Varying an antibody Fv against urease subunit gamma

The starting design is an antibody Fv whose heavy chain (HC) and light chain (LC) both contact urease subunit gamma from Ureaplasma parvum serovar 3. Nothing here was measured: all structures and binding outcomes are computed predictions.

Target: MNLSLREVQKLLITVAADVARRRLARGLKLNYSEAVALITDHVMEGARDGKLVADLMQSAREVLRVDQVMEGVDTMVSIIQVEVTFPDGTKLVSVHDPIYK

Starting design: VH: QVQLVESGGGVVRPGRSLRLSCAASGFTFFEQDFNWVRQAPGKGLEWVAYIDSYGGDIYYRDSVKGRFTISRDDSKNTLYLQMNSLRTEDTAVYYCARNQGFTISLDFPLIILDVWGLGTTVTVSS VL: DIVMTQSPLSLSVTPGEPASISCRSSQSVVNKYDESYLDWYLQKPGHSPQLLIYLASYRLSGVPDRFSGSGSGTEYTLKISRVEAEDVGVYYCMQSLQWPLTFGQGTKLEIK

The two are predicted to dock like this:
């Protein structure tokens, strides 16, 4: 089986998001990679569901609060851009200030 | 608090070498991309080099390619710029800058330079 | 290389009055998804640069709302609705669509 780099990246995001969910359930604060993966996974799953780009840009900013991440993680990412396939084509979703206060 | 502090600047003659350091604190260094940007006296900003979080994607402006080497030591939270064969036109204040953009599936990294160091001065003169 | 050209190169403004700075690129800085990879930086006297606006129109968190960015294609504008004394410095646009990253030559803003 040969996966493209893009397919590998998306699978890694899915796995990291699953780890992040388990860690949040245990009461742990997320590190940078976990936080970014969880937000990115929200976008990828919403795109698969056929949600609007504008709606995903807003809902992705509601996934993680500052108190759910380790100290300083909220300052490490100002924007996440995800190139993702919707039922009607591939689009770019930009999530500004992704970790909510 | 998030901070970048450059060091290693000085006065050198053309043809000599310097190594600049950029010490990072207040964030997780190994997960971030970095850039060097310079500013000649009385002039504008000029991008010099980029290194990604893995150290695998490295880019230079043409005028420094082959002479400068950007590198990182994640165990020391430190970014480096090795500057060989220095020329008078390399005279500038050198800034390191943290990248705050994350992308998935795009061919070009998202460059958002939100945190800059204080700068270190390099003077190349005869 | 994408050449970034700013105008004016120098600007004197009475406090409380608006200011406008233009940035033109030698080729489009827009990607295939219609995103403009154009940023605005301010360098205050004696300080390192600070980011104000990214992706043409988005203010970085903590930047006052009197700053706004607009434009498309090859022409971009930074506006300050009411200039304050703390806005003094040199403004740079930068494109981040492709290597090498390139800055405009800078626009110096001063208070009359």
């Amino acid at each position: 089986m040969n996966l493209s780099l893009r397919e590998v990246q998306k699978l890694l995001i899915t796995v990291a998001a699953d780890v992040a969910r388990r860690r949040l359930a245990r009461g742990l604060k997320l590190n940078y990679s976990e936080a970014v993966a969880l937000i990115t996974d929200h976008v990828m799953e919403g795109a698969r569901d056929g949600k609007l780009v504008a709606d995903l840009m807003q809902s992705a900013r509601e996934v993680l609060r500052v108190d759910q991440v380790m100290e300083g993680v909220d300052t490490m990412v100002s924007i996440i851009q995800v190139e993702v396939t919707f039922p009607d084509g591939t689009k770019l979703v930009s999530v500004h200030d992704p970790i909510y206060k | 608090q998030v901070q970048l502090v450059e060091s290693g600047g000085g006065v050198v003659r053309p043809g000599r070498s310097l190594r600049l350091s950029c010490a990072a604190s207040g964030f997780t260094f190994f997960e971030q991309d970095f850039n060097w940007v310079r500013q000649a006296p009385g002039k504008g900003l000029e991008w010099v080099a980029y290194i990604d979080s893995y150290g695998g994607d490295i880019y230079y402006r043409d005028s420094v390619k082959g002479r400068f080497t950007i590198s990182r030591d994640d165990s020391k939270n430190t970014l480096y710029l090795q500057m060989n064969s220095l020329r008078t036109e390399d005279t500038a204040v050198y800034y390191c800058a943290r990248n705050q953009g994350f992308t998935i599936s795009l061919d070009f990294p998202l460059i958002i330079l939100d945190v800059w160091g204080l700068g270190t001065t390099v003077t190349v003169s005869s | 290389d994408i050449v970034m050209t700013q105008s004016p190169l120098s600007l004197s403004v009475t406090p409380g009055e608006p200011a406008s700075i233009s940035c033109r690129s030698s080729q489009s800085v827009v990607n295939k998804y219609d995103e403009s990879y154009l940023d605005w930086y301010l360098q205050k006297p004696g300080h390192s640069p600070q980011l104000l606006i990214y992706l043409a129109s988005y203010r970085l968190s903590g930047v006052p709302d009197r700053f706004s960015g607009s434009g498309s294609g090859t022409e971009y504008t930074l506006k300050i609705s009411r200039v304050e004394a703390e806005d003094v410095g040199v403004y740079y646009c930068m494109q981040s669509l492709q290597w090498p990253l390139t800055f405009g030559q800078g626009t110096k803003l001063e208070i009359k």

Numbering is sequential along each chain rather than by an antibody scheme. Binder residues carry HC or LC, and all others belong to the target.

CDR-H3 lies along a target strand, with HC F102 and HC I104 making backbone hydrogen bonds to I79, Q81 and E83. On one side, CDR-H1 meets target Y32, S33 and M76. On the other, the light chain reaches the same strand, along with T90 to L92 and H96. This design is the first baseline, and each mutant is made from the baseline of the moment and compared with it.

Mutant 1. LC Y54P replaces a framework tyrosine that rests on I79 and hydrogen-bonds to H96. It ranks better and becomes the baseline. Proline keeps the I79 contact but loses the bond, while HC R98 gains contacts with T75 and M76. Any benefit may therefore be indirect, through a shift in how the Fv sits.

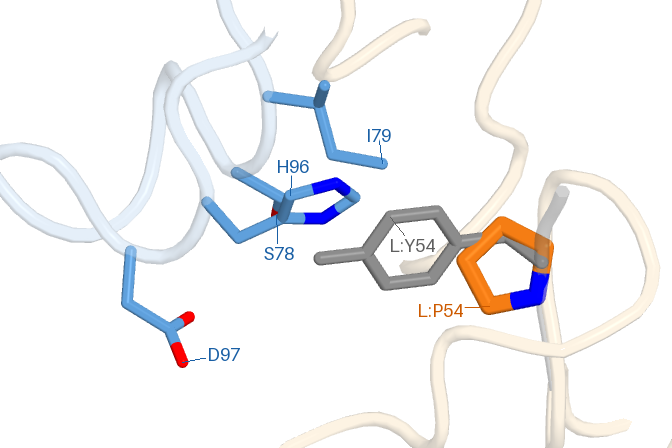
LC Y54P is shown near I79 and H96, with the old side chain gray, the new one orange and target residues blue. These views use one predicted model apiece and draw its polar contacts as dashes; the text follows the consensus of the predictions, so the two can differ.

Mutant 2. HC Q100W+T103Q+I112F enlarges three CDR-H3 residues, which touch M76 to I79, Q81 and I79 respectively. Predicted affinity is far lower, and the baseline stays. All three still contact the target, but hydrogen bonds to the backbones of S78, I79 and Q81 disappear. The added bulk probably disturbs the loop's pairing with the strand.

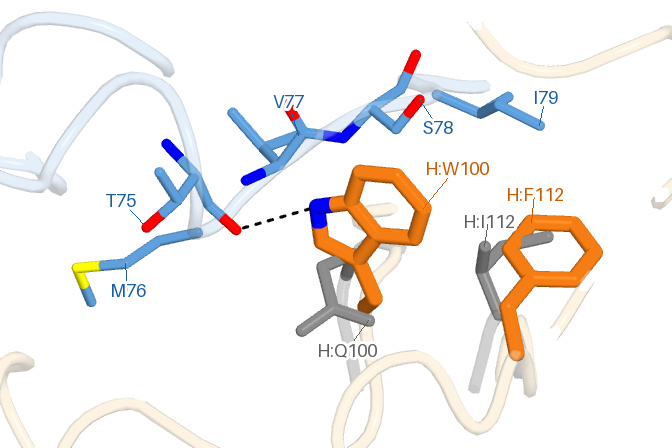
HC Q100W+I112F is shown beside target T75 to I79.

Mutant 3. HC F102T + LC L55I changes a ring lying against V36 and I80, and a CDR-L2 leucine touching I79. The pair scores below the baseline and is dropped. Those contacts persist, and HC T102 adds a hydrogen bond to target Y32. Small, polar threonine may fill this nonpolar site poorly, though the LC mutation could also contribute.

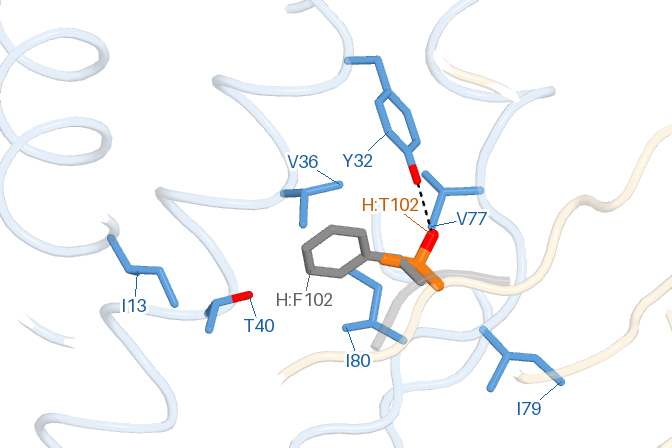
HC F102T sits among target Y32, V36 and I80.

Mutant 4. HC T103L + LC Y37M alters two hydrogen-bond partners of Q81, in CDR-H3 and CDR-L1. It ranks far worse and is discarded. The complex cannot be modelled with confidence, so the new contacts are unknown. Removing both hydroxyls around Q81 is a plausible but unconfirmed cause.

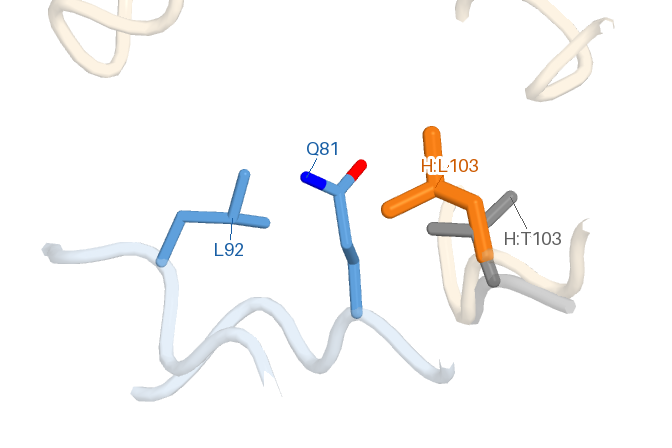
HC T103L is drawn with target Q81 and L92.

Mutant 5. LC P54I revisits the framework position that touches I79. Predicted affinity is lower, so proline stays. Isoleucine also reaches I79, but HC R98 loses the contacts it gained in mutant 1, again suggesting an effect on overall placement.

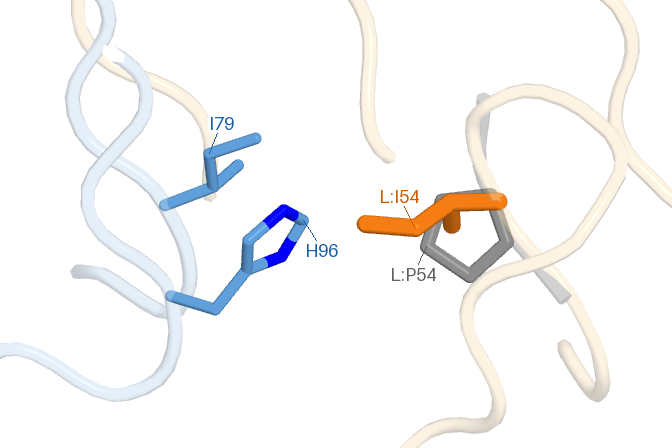
LC P54I appears beside target I79 and H96.

Mutant 6. HC Q100S+F102Y shortens the glutamine lying along M76 to S78 and adds a hydroxyl to the ring against V36 and I80. This mutant scores above the baseline and replaces it. HC S100 bonds to S78 through both backbone and side chain, while HC Y102 keeps the ring's packing and backbone bonds. A small polar residue may suit the target loop, but neither mutation is tested alone.

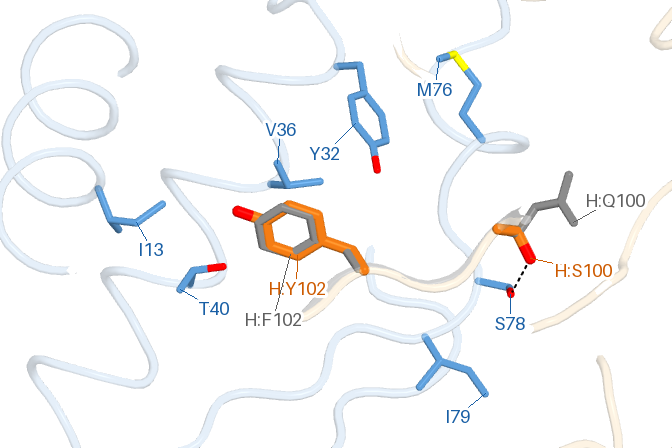
HC Q100S+F102Y is shown with target V36, M76, S78 and I79.

Mutant 7. HC F27L+Y102L + LC K32R changes a CDR-H1 contact with M76, the ring against V36 and I80, and a CDR-L1 salt bridge to E83. The ranking is about level, and the baseline is retained. HC L27 has no stable contact, but HC L102 and LC R32 preserve their predecessors' interactions. Leucine may be an adequate nonpolar substitute at HC 102, unless gains and losses cancel.

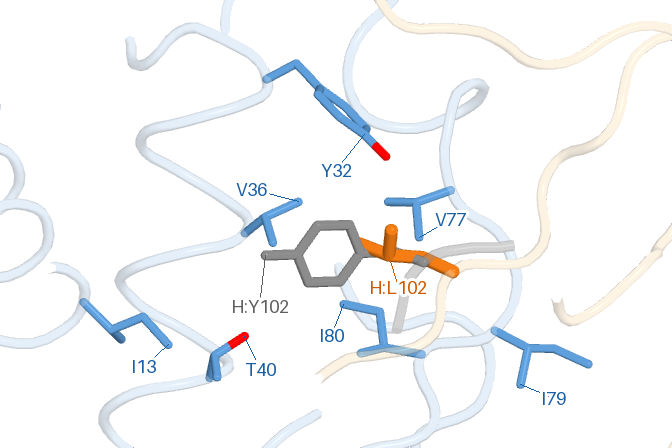
HC Y102L lies near target V36, I79 and I80.

Mutant 8. LC E35L replaces a CDR-L1 glutamate that touches L92 and hydrogen-bonds to S94. It ranks worse and is not kept. Leucine still meets L92 but cannot make the bond, which suggests that this partly polar surface prefers a long polar partner.

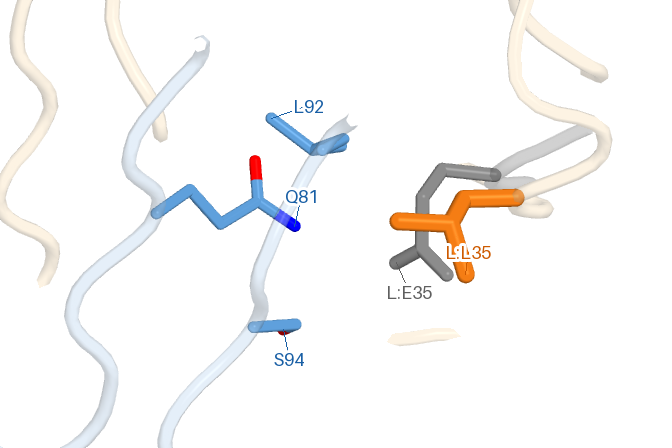
LC E35L is shown with target Q81, L92 and S94.

Mutant 9. HC I104F + LC Y33F enlarges a residue touching Q9, I13 and V82, and takes the hydroxyl off a CDR-L1 tyrosine bonded to E83. Predicted affinity is higher, and both mutations carry forward. HC F104 additionally reaches K10, T40 and M44, and makes backbone bonds to Q81 and E83. LC F33 loses its hydrogen bond but still covers E83 and T90 to L92. Better filling of the space between the target's helices and strand is a likely contributor, although the gain belongs to the pair.

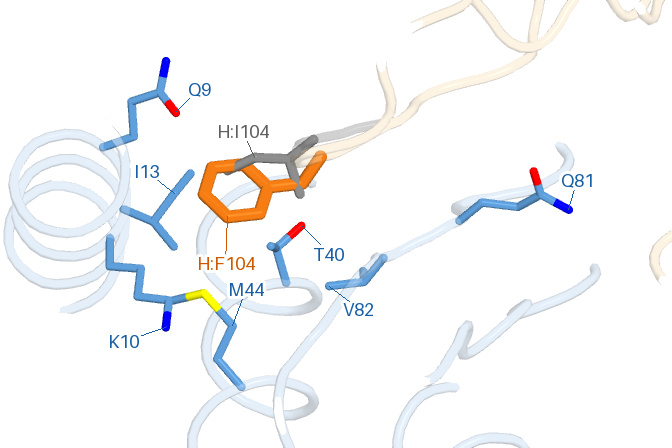
HC I104F is surrounded by target Q9, K10, I13, T40, M44 and V82.

Mutant 10. HC F108V shrinks a CDR-H3 residue with no lasting target contact. It scores about the same, leaving the baseline in place. Valine makes no stable contact either, and new bonds from HC S105 and HC D107 to R6 bring no evident net benefit.

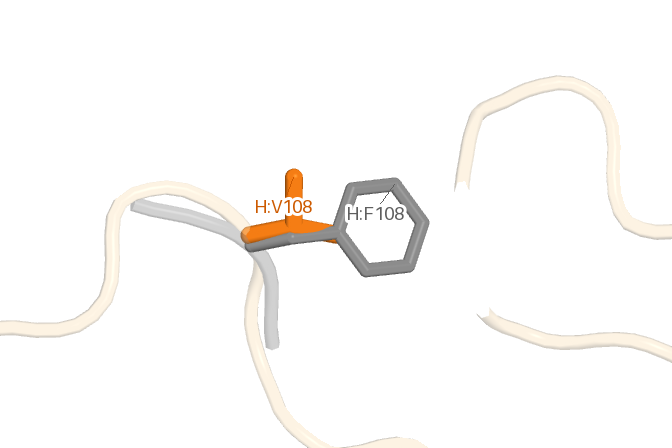
HC F108V is shown with no target residue close enough to draw.

Mutant 11. HC E31M + LC F33K replaces a CDR-H1 glutamate that touches target Y32 and bonds to S33, along with the ring covering E83 and T90 to L92. The combination ranks worse and is set aside. HC M31 packs against Y32, S33 and M76 without hydrogen bonds. LC K33 bonds to the T90 backbone but leaves E83 and K91. A flexible lysine may be a poor substitute for a flat ring, though either mutation could be responsible.

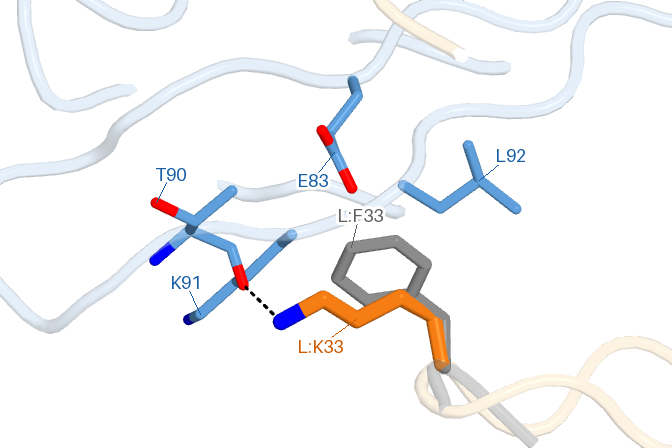
LC F33K appears with target E83, T90, K91 and L92.

Mutant 12. LC D34G removes a CDR-L1 side chain that does not consistently touch the target. Predicted affinity is essentially unchanged, so the baseline stands. Glycine is similarly disengaged, which probably explains the tie, despite new hydrogen bonds from LC E35 and LC Y58.

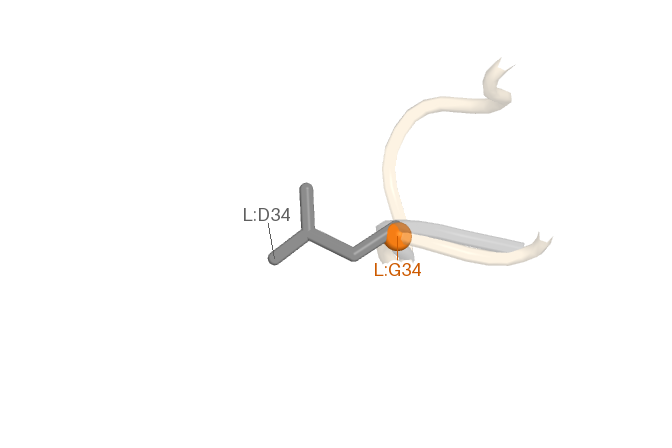
LC D34G has no target residue near enough to be shown.

Mutant 13. HC E31Q+D52E+Y102G changes the partner of target S33, a CDR-H2 residue without stable contact, and the ring against V36 and I80. It scores far below the baseline and is rejected. HC Q31 still bonds to S33, and HC E52 remains uninvolved. HC G102 retains the backbone bonds but loses all side-chain packing, making an emptied nonpolar site the likeliest explanation.

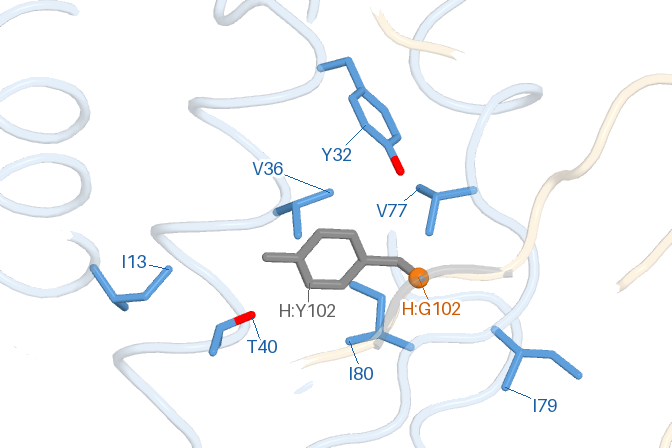
HC Y102G is drawn among target Y32, V36, T40 and I80.

Mutant 14. HC L110H + LC E35S replaces a CDR-H3 leucine lying on I79 and Q81, and the glutamate touching L92. Predicted affinity is lower, and neither is kept. HC H110 only grazes Q81, while LC S35 trades its L92 contact for a hydrogen bond to Q81. That bond apparently fails to repay the lost packing.

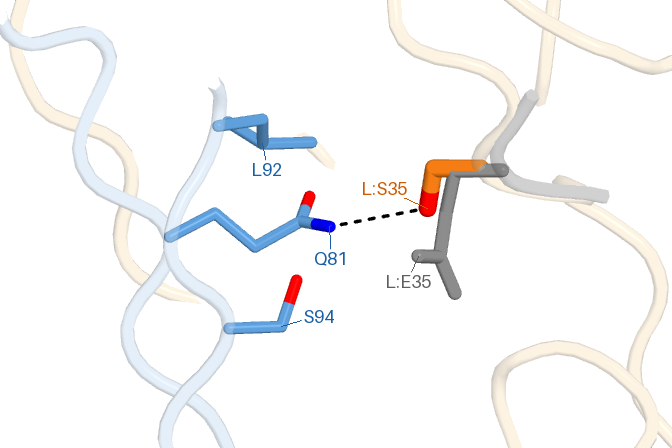
LC E35S sits near target Q81, L92 and S94.

Mutant 15. HC S100L+Y102R changes the serine bonded to S78 and the tyrosine against V36 and I80. The result ranks far worse, and the baseline holds. HC L100 touches S78 and I79 without hydrogen bonds, and HC R102 keeps V36 but loses I80. Both the missing bonds and a charge in nonpolar surroundings could be costly.

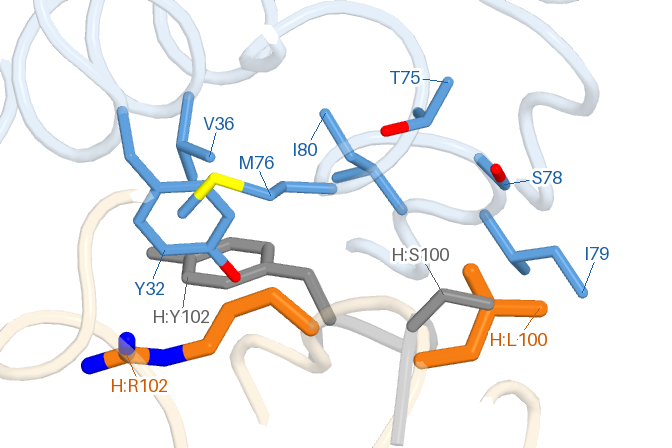
HC S100L+Y102R is shown with target V36, S78, I79 and I80.

Mutant 16. HC E31D+Q32L + LC P54Y changes CDR-H1 residues bonded to target S33 and the M76 backbone, and returns the proline on I79 to tyrosine. It scores slightly above the baseline, and all three mutations are adopted. HC D31 and HC L32 give up those bonds, and both settle against target Y32 and M76. LC Y54 regains its bond to H96. The new contacts may just outweigh the losses, but the trio does not show that tyrosine itself beats proline.

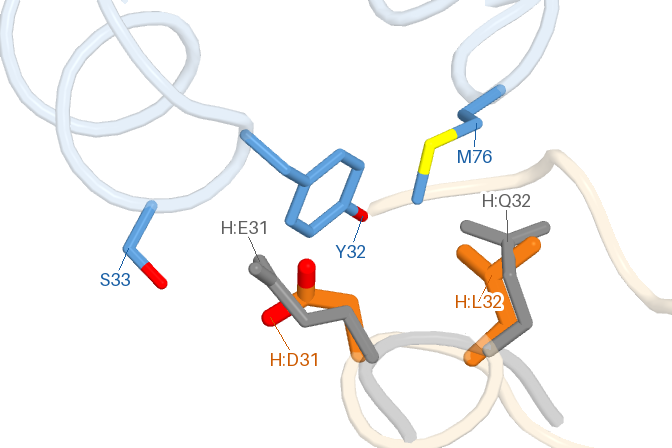
HC E31D+Q32L lies beside target Y32, S33 and M76.

Mutant 17. HC S100Q + LC F33Y restores two starting residues, replacing the serine bonded to S78 and the ring over E83 and T90 to L92. It ranks worse and is dropped. HC Q100 bonds to V77 and S78 but loses the backbone-to-backbone pairing with S78. LC Y33 bonds to E83 but leaves T90. Extra hydrogen bonds need not help, perhaps because polar groups must shed water to form them.

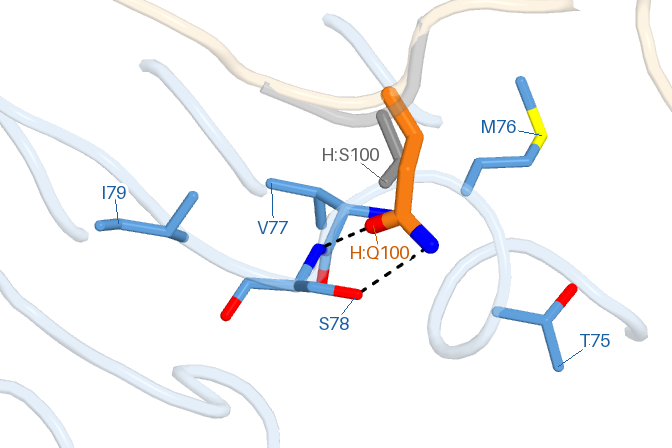
HC S100Q is drawn along target T75 to I79.

Mutant 18. HC R98L + LC Y58S replaces a CDR-H3 arginine bonded to the T75 backbone and a CDR-L2 ring resting on H96. Predicted affinity is lower, so the baseline remains. HC L98 touches M76 instead, and LC S58 scarcely reaches H96. Losing either of these peripheral contacts could account for the decline.

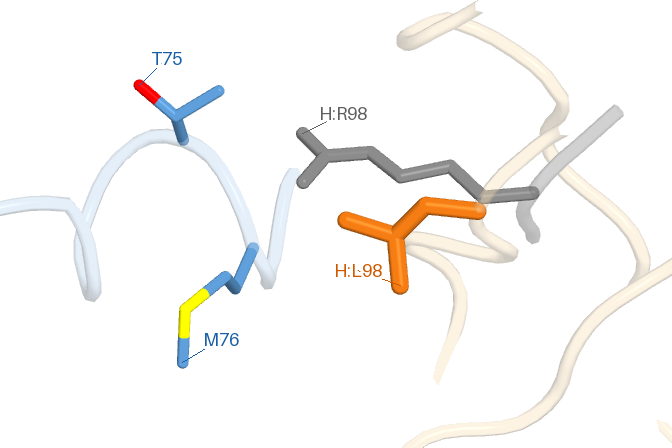
HC R98L appears next to target T75 and M76.

The best design overall is mutant 16, which differs from the start by HC E31D+Q32L+Q100S+F102Y+I104F + LC Y33F. It ranks far better than the starting design, and its interface is modelled with confidence.

Final design: VH: QVQLVESGGGVVRPGRSLRLSCAASGFTFFDLDFNWVRQAPGKGLEWVAYIDSYGGDIYYRDSVKGRFTISRDDSKNTLYLQMNSLRTEDTAVYYCARNSGYTFSLDFPLIILDVWGLGTTVTVSS VL: DIVMTQSPLSLSVTPGEPASISCRSSQSVVNKFDESYLDWYLQKPGHSPQLLIYLASYRLSGVPDRFSGSGSGTEYTLKISRVEAEDVGVYYCMQSLQWPLTFGQGTKLEIK

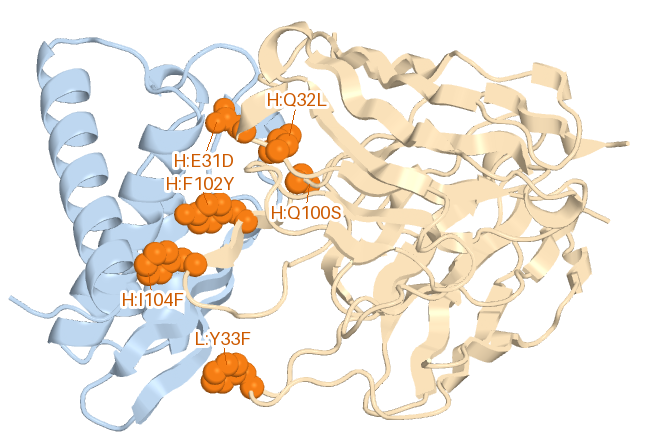
The final complex shows the target in pale blue, the binder in pale orange and side chains that differ from the start as orange spheres.

Against this target, the predictions favor a CDR-H3 whose backbone pairs with S78, I79, Q81 and E83. Along it, they favor a small polar serine at HC 100, a sizeable uncharged side chain such as tyrosine at HC 102, and phenylalanine at HC 104 reaching toward I13 and M44. Nonpolar HC L110 and HC I112 cover I79.

Around that core, the preferred design packs CDR-H1 against target Y32 and M76, lays LC F33 over T90 to L92, and keeps LC E35, HC R98 and LC Y58. Proline and tyrosine each appear in improved designs at LC 54, whereas isoleucine ranks below proline. The mutations tried at HC 108 and LC 34 matter little.

The predictions argue against bulky nonpolar residues at HC 100, against glycine, threonine or arginine at HC 102, and against removing the hydroxyls of HC T103 and LC Y37 together. Most of these preferences come from combined mutations, so they are firmer as a pattern than for any single position: preserve the backbone pairing and fill the nonpolar surface beside it.